The target is the abasic site processing protein from Marinimicrobia bacterium.

Target sequence: MCFNISIVSSIDAIEQQFNAEFHIDFSFESKKHISAFTNPKIPVITSKDPNMIQPFYWGLIPHWVKDVQKADSIRRMTYNAKSETVHKKPSFRDSIKNKKCLIIADGFYEWQSTSSGKICHYIQSTNDDIFAFAGIWSEWVNQTTGELLHSTSILTQPANTMMAEIHNIKKRQPVILEGNRQYEWLKSSQDYGYLLDVAQNISLTAKIIESPLKNKN

Starting minibinder sequence: QDYADIQLVYFEFEDAVEEAEENGAGAEEMREIGRAAFVSAARERGMSDEDAFRVIQSAFLNDFEDDDDDDDDDDFEEKLEIIREFLEAFRQ

Backbone model:
């Protein structure tokens, strides 16, 4: 499961890479470590607005949820969407049809389990400094306040050989898209399976780093 | 700060469940082992009830979810009941 990402690239570098501009109300700051557990806003490009980078909440709230407490519970179970079941899960099946997005990142973190503890790896693309996760999104209305929220989930898939050795507990990886594959994802309908195959074979690098997580002493 | 503790408790839970699965534990035994690991790790770190809920909700149910599960209202309520069981064990 992917819960920890990096976006250290500058606004200018991101805008040039995607030929898009950050929304004027997006107070974006580069961060070496972004945890899903903080329910952060992360930079998203949708097919509806392909030249705009928007702040979406990580943790997808399905459009059909009416109760605020149920929405809060579900979003904590939707940081990732497994590509194998995304088409049938009630939280995701409407979004995968016509609400695909790109989630901008330049790295992510995974921990390897060993007999002596966990080893943190920082993973990046070999080919591009800035890439995108394949994502889905949702528009949800808080019926108590009238507030409109946009939220997103990162698609995951079975890990390739390298990632299965690093993420050895669950052997999962995020779906990572580069170049024209990003556009193909945004434009896709039901036949996106070939993009998952391409993404699984993407060339990644990993380096062992000191964990960004701190233990309380 | 607090999100680091959430991630670390999730790791303790995940490791315990995976080890139990590798040793041939069934779903009910994996749930019990996972609950014990969660309670121990969360208590050691002095987690609040709210942060403990976040660990259970965001990680635990996804790790036990079968790919063939049909989600309906009854399945969602069953997941919520498991969440309540874990929190009650933590509050004990």
């Amino acid at each position: 499961m992917c819960f920890n990402i990096s976006i250290v690239s500058s606004i200018d570098a991101i805008e040039q890479q995607f030929n898009a501009e950050f929304h004027i109300d997006f107070s974006f700051e580069s961060k070496k470590h972004i945890s899903a557990f903080t329910n952060p806003k992360i930079p998203v490009i949708t097919s509806k607005d392909p030249n705009m980078i928007q702040p979406f909440y990580w943790g997808l709230i399905p459009h059909w949820v009416k109760d605020v407490q149920k929405a809060d519970s579900i979003r904590r179970m939707t940081y990732n969407a497994k590509s194998e079941t995304v088409h049938k899960k009630p939280s995701f099946r409407d979004s995968i049809k016509n609400k695909k997005c790109l989630i901008i990142a330049d790295g992510f973190y995974e921990w390897q389990s060993t007999s002596s503890g966990k080893i943190c790896h920082y993973i990046q693309s070999t080919n591009d400094d800035i890439f995108a996760f394949a994502g889905i999104w949702s528009e949800w209305v808080n019926q108590t306040t009238g507030e409109l929220l946009h939220s997103t989930s990162i698609l995951t898939q079975p890990a390739n050989t390298m990632m299965a050795e690093i993420h050895n507990i669950k052997k999962r990886q995020p779906v990572i898209l580069e170049g024209n594959r990003q556009y193909e994802w945004l434009k896709s309908s039901q036949d996106y399976g070939y993009l998952l195959d391409v993404a699984q074979n993407i060339s990644l690098t990993a380096k062992i780093i000191e964990s960004p997580l701190k233990n309380k002493n | 700060q607090d999100y680091a503790d959430i991630q670390l408790v999730y790791f303790e839970f995940e490791d315990a469940v995976e080890e139990a699965e590798e040793n041939g534990a069934g779903a009910e035994e994996m749930r019990e082992i996972g609950r014990a690991a969660f309670v121990s790790a969360a208590r050691e770190r002095g987690m609040s009830d709210e942060d403990a809920f976040r660990v259970i909700q965001s990680a635990f149910l996804n790790d036990f979810e079968d790919d063939d599960d049909d989600d309906d209202d009854d399945d969602f309520e069953e997941k919520l009941e498991i969440i309540r069981e874990f929190l009650e064990a933590f509050r004990q």

All structures and effects on binding described here are computed predictions, not laboratory measurements.

## Trial 1: A4->V, I6->K, Q57->L, N62->D

Binder A4 rests on target L213 and I6 on target F37. Q57 hydrogen-bonds to target S73 and R76, while N62 grazes target M1 and K82. The predicted consequence of these mutations is that binding improves.

V4 and K6 keep the same partners. L57 trades hydrogen bonds for packing that extends to target M77, and D62 forms a salt bridge with target K82. Either could help, but neither is tested alone. This variant becomes the reference, the design that later mutations build on.

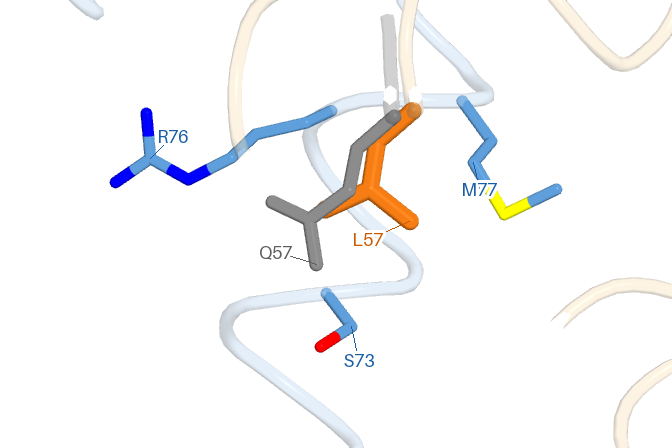
Q57->L beside target S73, R76 and M77, with the old side chain gray, the new one orange and target residues blue. In every panel, a dashed line is a polar contact in that particular model; the text counts only contacts that most of the models share.

## Trial 2: D62->N, E65->D

Binder D62 and E65 pair with target K82 and K89, respectively. Following these mutations, the binder is predicted to bind about as tightly as the reference.

The shorter D65 keeps its salt bridge, while N62 loses its own and leans on target M1, so that charge pair seems dispensable. The reference stands.

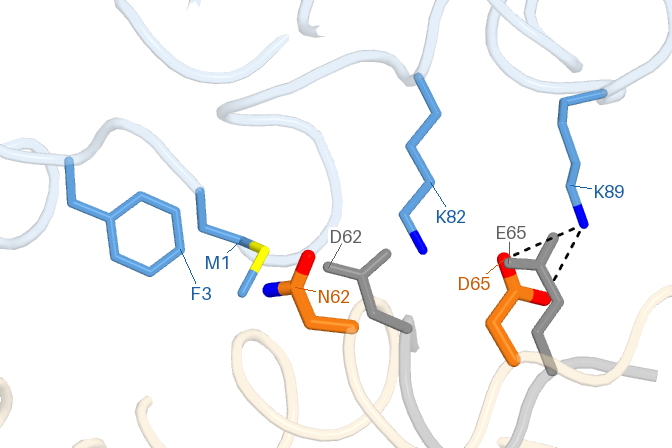
D62->N and E65->D with target M1, F3, K82 and K89.

## Trial 3: R45->E, D71->Y, D72->Y, D73->W

Binder D72 brushes target P90, and the other three have no lasting contact. The set is likely a large setback for predicted binding.

The variant cannot be placed reliably on the target and is dropped. Swapping three acids for bulky aromatics may suit the basic surface around target K88 and R93 poorly, or the mutations may disturb the binder's fold.

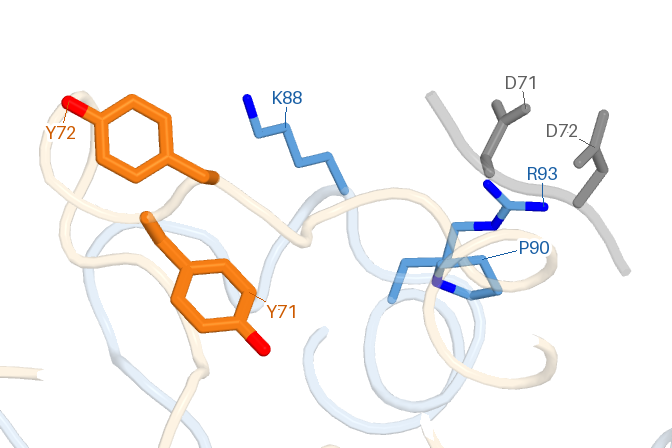
D71->Y and D72->Y, laid onto the reference pose, near target K88, P90 and R93.

## Trial 4: D15->R, E18->N

Binder D15 forms a salt bridge with target K118, and E18 lies against target I169. Put simply, the pair is predicted to make the binder stick far less tightly.

N18 keeps its contact, but R15 finds no stable partner, and binder E14 pairs with target K118 instead. Reversing the charge next to that lysine is the likelier culprit. Neither mutation is kept.

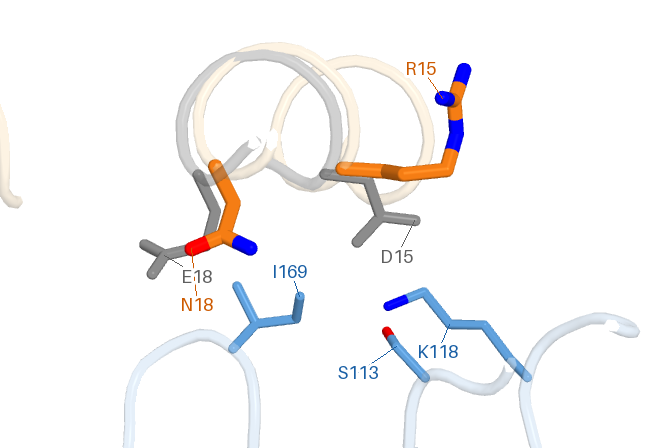
D15->R and E18->N with target S113, K118 and I169.

## Trial 5: F11->W, I83->A

Binder F11 sits against target W111, K118 and L213, while I83 is off the interface. With these mutations, the modelled binder may well bind more avidly.

W11 touches the same residues, and its larger ring plausibly covers them better. A83 makes no contact, but binder E77 on the same helix gains a salt bridge to target K70, so an indirect contribution is possible. Both mutations enter the reference.

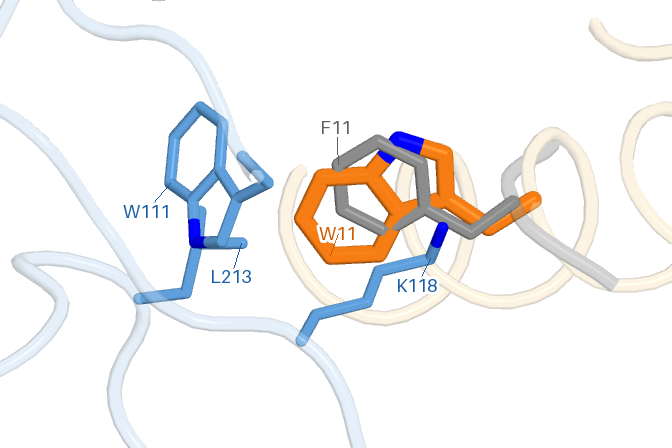
F11->W among target W111, K118 and L213.

## Trial 6: D62->Q, F76->T

Binder D62 pairs with target K82, and F76 covers target I74 and M77. For this variant, binding is expected to stay about level with the reference.

Q62 shifts to target M1, and T76 retains only target I74. Apparently neither the charge nor the ring is essential. The reference is unchanged.

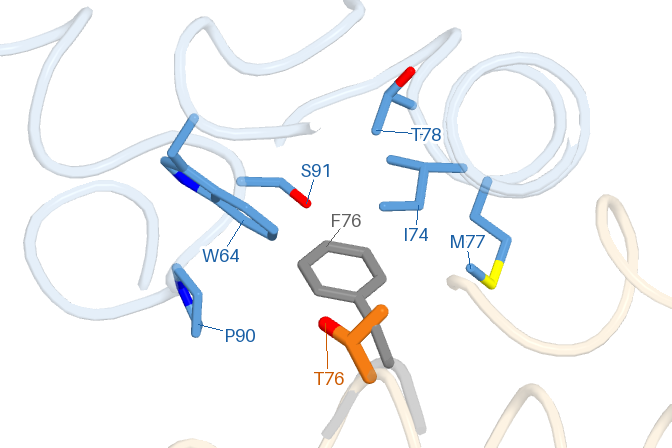
F76->T near target W64, I74 and M77.

## Trial 7: D72->E, F76->Y

Binder D72 now touches target K88 and P90, and F76 meets target I74 and M77. The computed consequence of these mutations is that binding holds.

E72 keeps only target K88, while Y76 adds target K70 and S73. The wider footprint at position 76 brings no evident net benefit, and neither mutation is adopted.

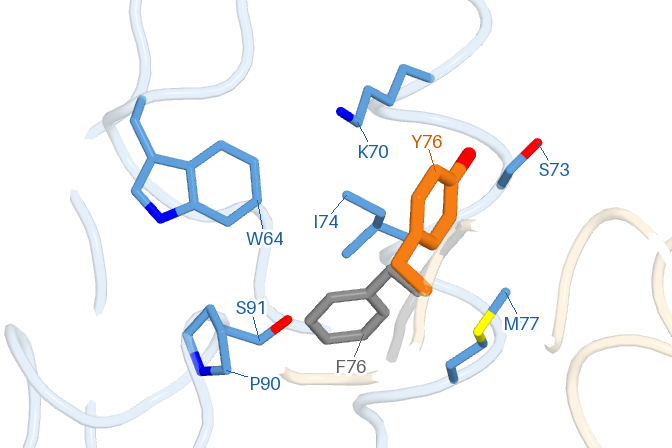
F76->Y with target K70, S73, I74 and M77.

## Trial 8: Y3->T, D15->Y

Binder Y3 spans target H33, S35, F37, T38 and L213, and D15 pairs with target K118. Following these mutations, the binder is predicted to bind much less tightly.

T3 reaches only target T38, and Y15 gives up the salt bridge to skim target I169. Lost aromatic packing, lost charge pairing or both could be responsible. The variant is discarded.

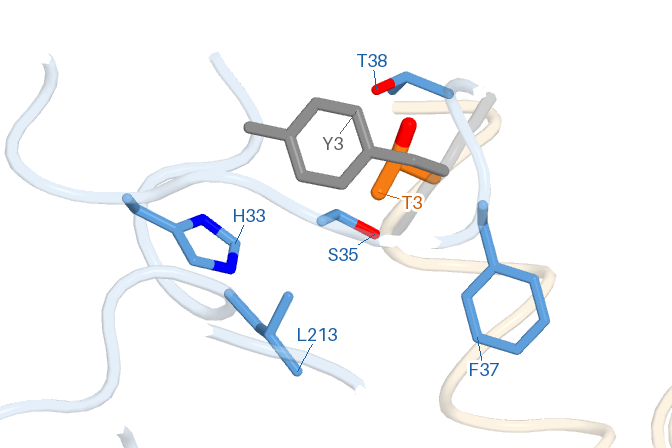
Y3->T with target H33, S35, F37, T38 and L213.

## Trial 9: R54->W, D69->Y

Binder R54 forms a salt bridge with target D72 but also presses against the like-charged target R76. Binder D69 just reaches target K88. The pair is likely a wash for predicted binding.

W54 contacts target F37, N39 and R76 and hydrogen-bonds to target Y79, while Y69 has no stable partner. The new contacts may merely offset the lost bridge. The reference stays.

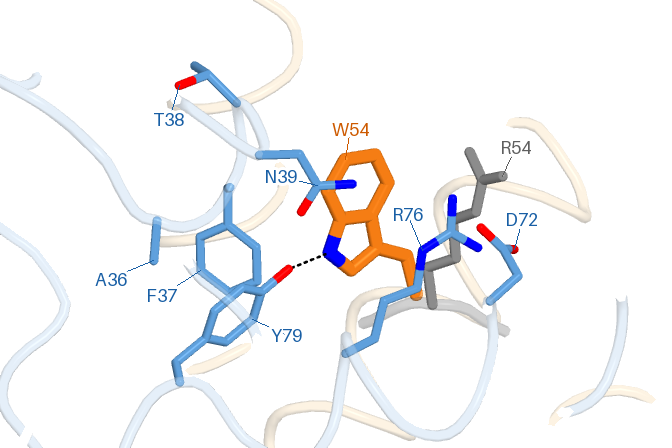
R54->W among target F37, N39, D72, R76 and Y79.

## Trial 10: E18->D, R54->G

Binder E18 touches target I169 and pairs with target K170, while R54 sits by target D72 and R76. Put simply, the binder is expected to stick much as before.

D18 keeps only target I169, and G54 hardly reaches target R76. Removing the arginine takes away both an attraction and a repulsion, which may cancel. Neither mutation carries forward.

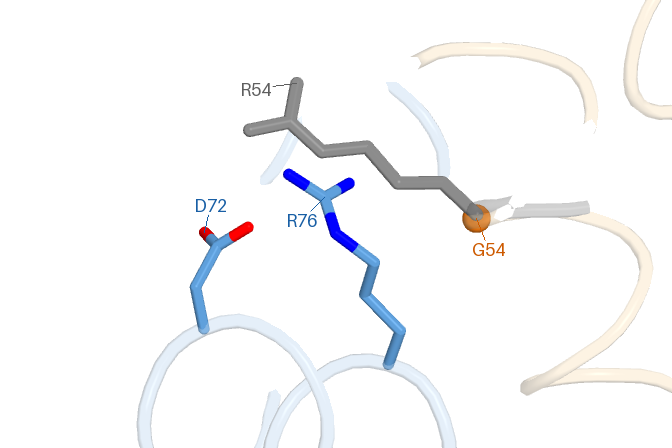
R54->G beside target D72 and R76.

## Trial 11: Q7->M, E14->M, R45->M, L61->M

Binder Q7 hydrogen-bonds to target N4 and nestles against target F37 and L213. E14 lies along target I169 and K170, while R45 and L61 lack persistent contacts. With these mutations, the modelled binder may well bind far less avidly.

No trustworthy binding mode emerges, so contacts cannot explain the result. Methionine cannot reproduce the Q7 hydrogen bond, but that is just one suspect. The set is rejected.

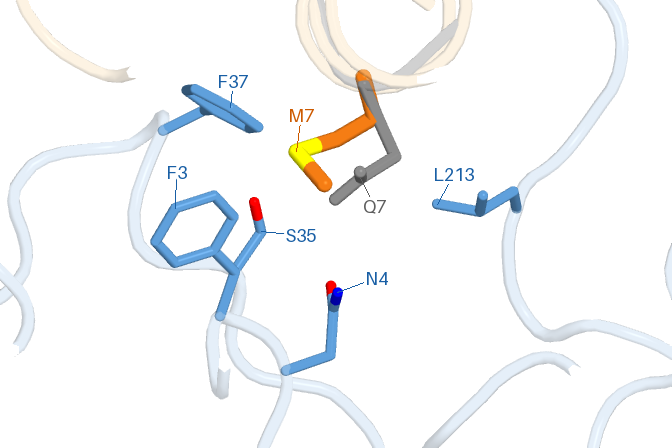
Q7->M, laid onto the reference pose, near target N4, F37 and L213.

## Trial 12: D5->R, E14->I, R45->K, L57->E

Binder E14 contacts target I169 and K170, and L57 contacts target S73, R76 and M77. D5 and R45 have no regular target partners. For this variant, binding is expected to fall far below the reference.

I14 only grazes target I169, E57 keeps its packing and hydrogen-bonds to target S73, and R5 and K45 remain unengaged. Lost contact at position 14 or the cost of partly burying a charge at 57 could explain the drop. None is kept.

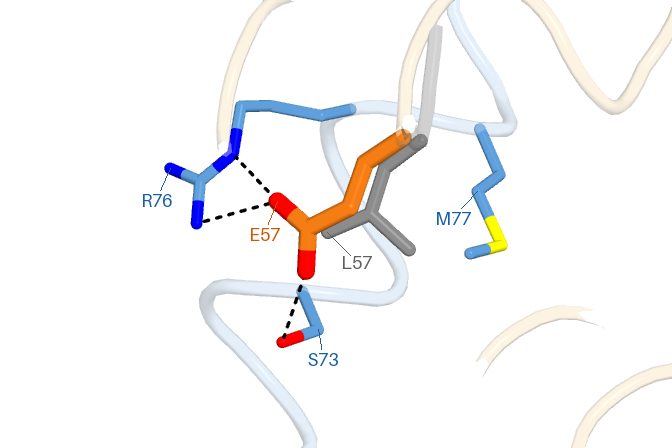
L57->E against target S73, R76 and M77.

## Trial 13: E14->Q, E18->Q

Both binder glutamates meet target I169 and K170, with E18 forming a salt bridge to the lysine. The predicted consequence of neutralizing them is that binding holds.

The bridge goes but the packing survives, suggesting that shape matters more than charge here. The reference remains.

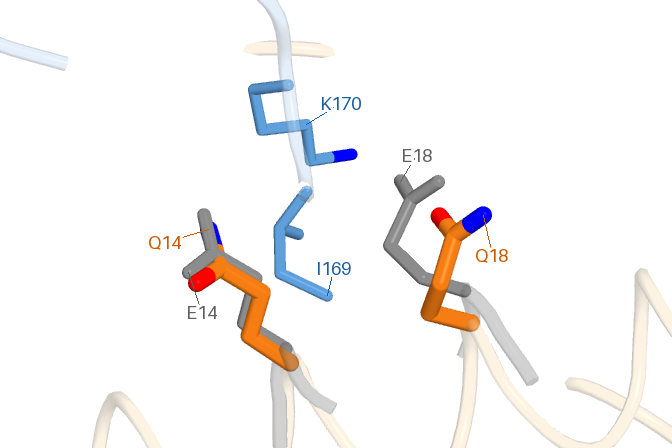
E14->Q and E18->Q with target I169 and K170.

## Trial 14: E18->R, F76->H

Binder E18 engages target I169 and K170, and F76 rests on target I74 and M77. Following these mutations, the binder is predicted to bind about as tightly as the reference, which stays.

H76 touches target W64 and I74, and R18 keeps target I169 despite approaching the positive target K171. Such tolerance at position 18 points further toward D15->R as the problem in trial 4.

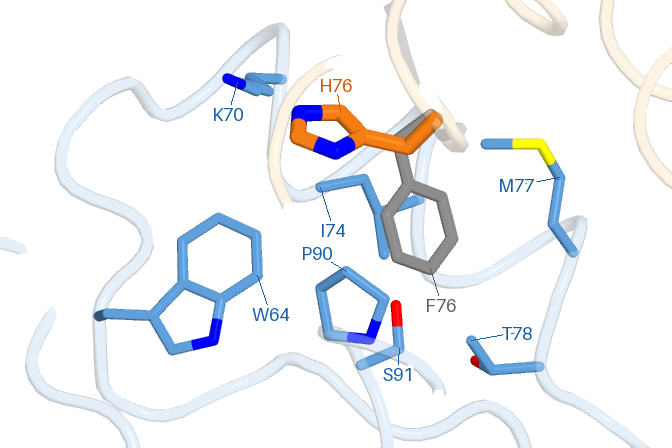
F76->H near target W64, I74 and M77.

## Trial 15: R54->N, L61->G

Binder R54 still pairs with target D72 while crowding target R76, and L61 has no sustained contact. The pair is likely an improvement in predicted binding.

N54 gives up the salt bridge and hydrogen-bonds to target R76, while G61 brushes target M77. Turning repulsion into a hydrogen bond with that arginine, which neither W54 nor G54 does, is a plausible reason, though G61 may contribute. Both are kept.

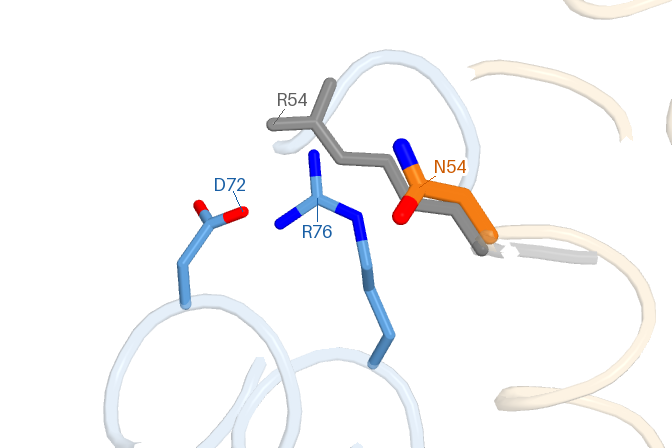
R54->N beside target D72 and R76.

## The final design

The best design comes from trial 15 and is predicted to bind far better than the start. It carries A4->V, I6->K, F11->W, R54->N, Q57->L, L61->G, N62->D and I83->A.

Final sequence: QDYVDKQLVYWEFEDAVEEAEENGAGAEEMREIGRAAFVSAARERGMSDEDAFNVILSAFGDDFEDDDDDDDDDDFEEKLEIAREFLEAFRQ

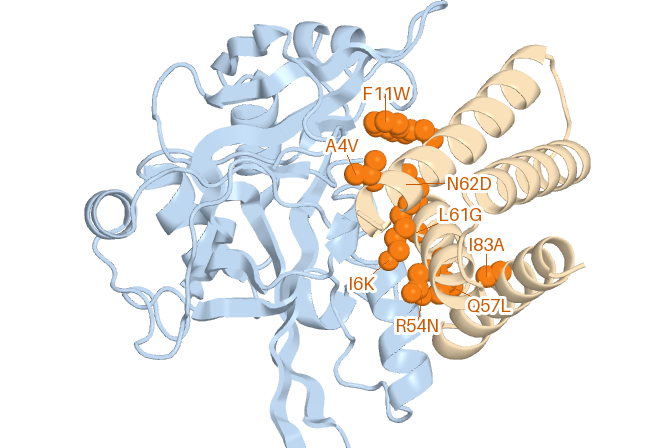
The final complex, with the target pale blue, the binder pale orange and side chains that differ from the start as orange spheres.

## What this target wants

On the binder's first helix, the predictions favor aromatics at 3 and 11, with tyrosine by target F37 and tryptophan by target W111. They also favor keeping Q7 for target N4, a long polar side chain at 14, and an acid at 15 facing target K118.

On the third helix, they favor a neutral hydrogen-bonding residue at 54 beside target R76 and leucine at 57 against target M77. The acidic stretch that follows complements target K88 and R93. Binder positions 18, 62 and 76 accept varied side chains.

The predictions argue against replacing binder D15, shrinking Y3, making Q7 or E14 hydrophobic, charging position 57 or filling the acidic stretch with aromatics. Every variant altering binder R45 also fares badly, although that residue has no steady target contact. Since all mutations come in groups, these single-position lessons remain inferences.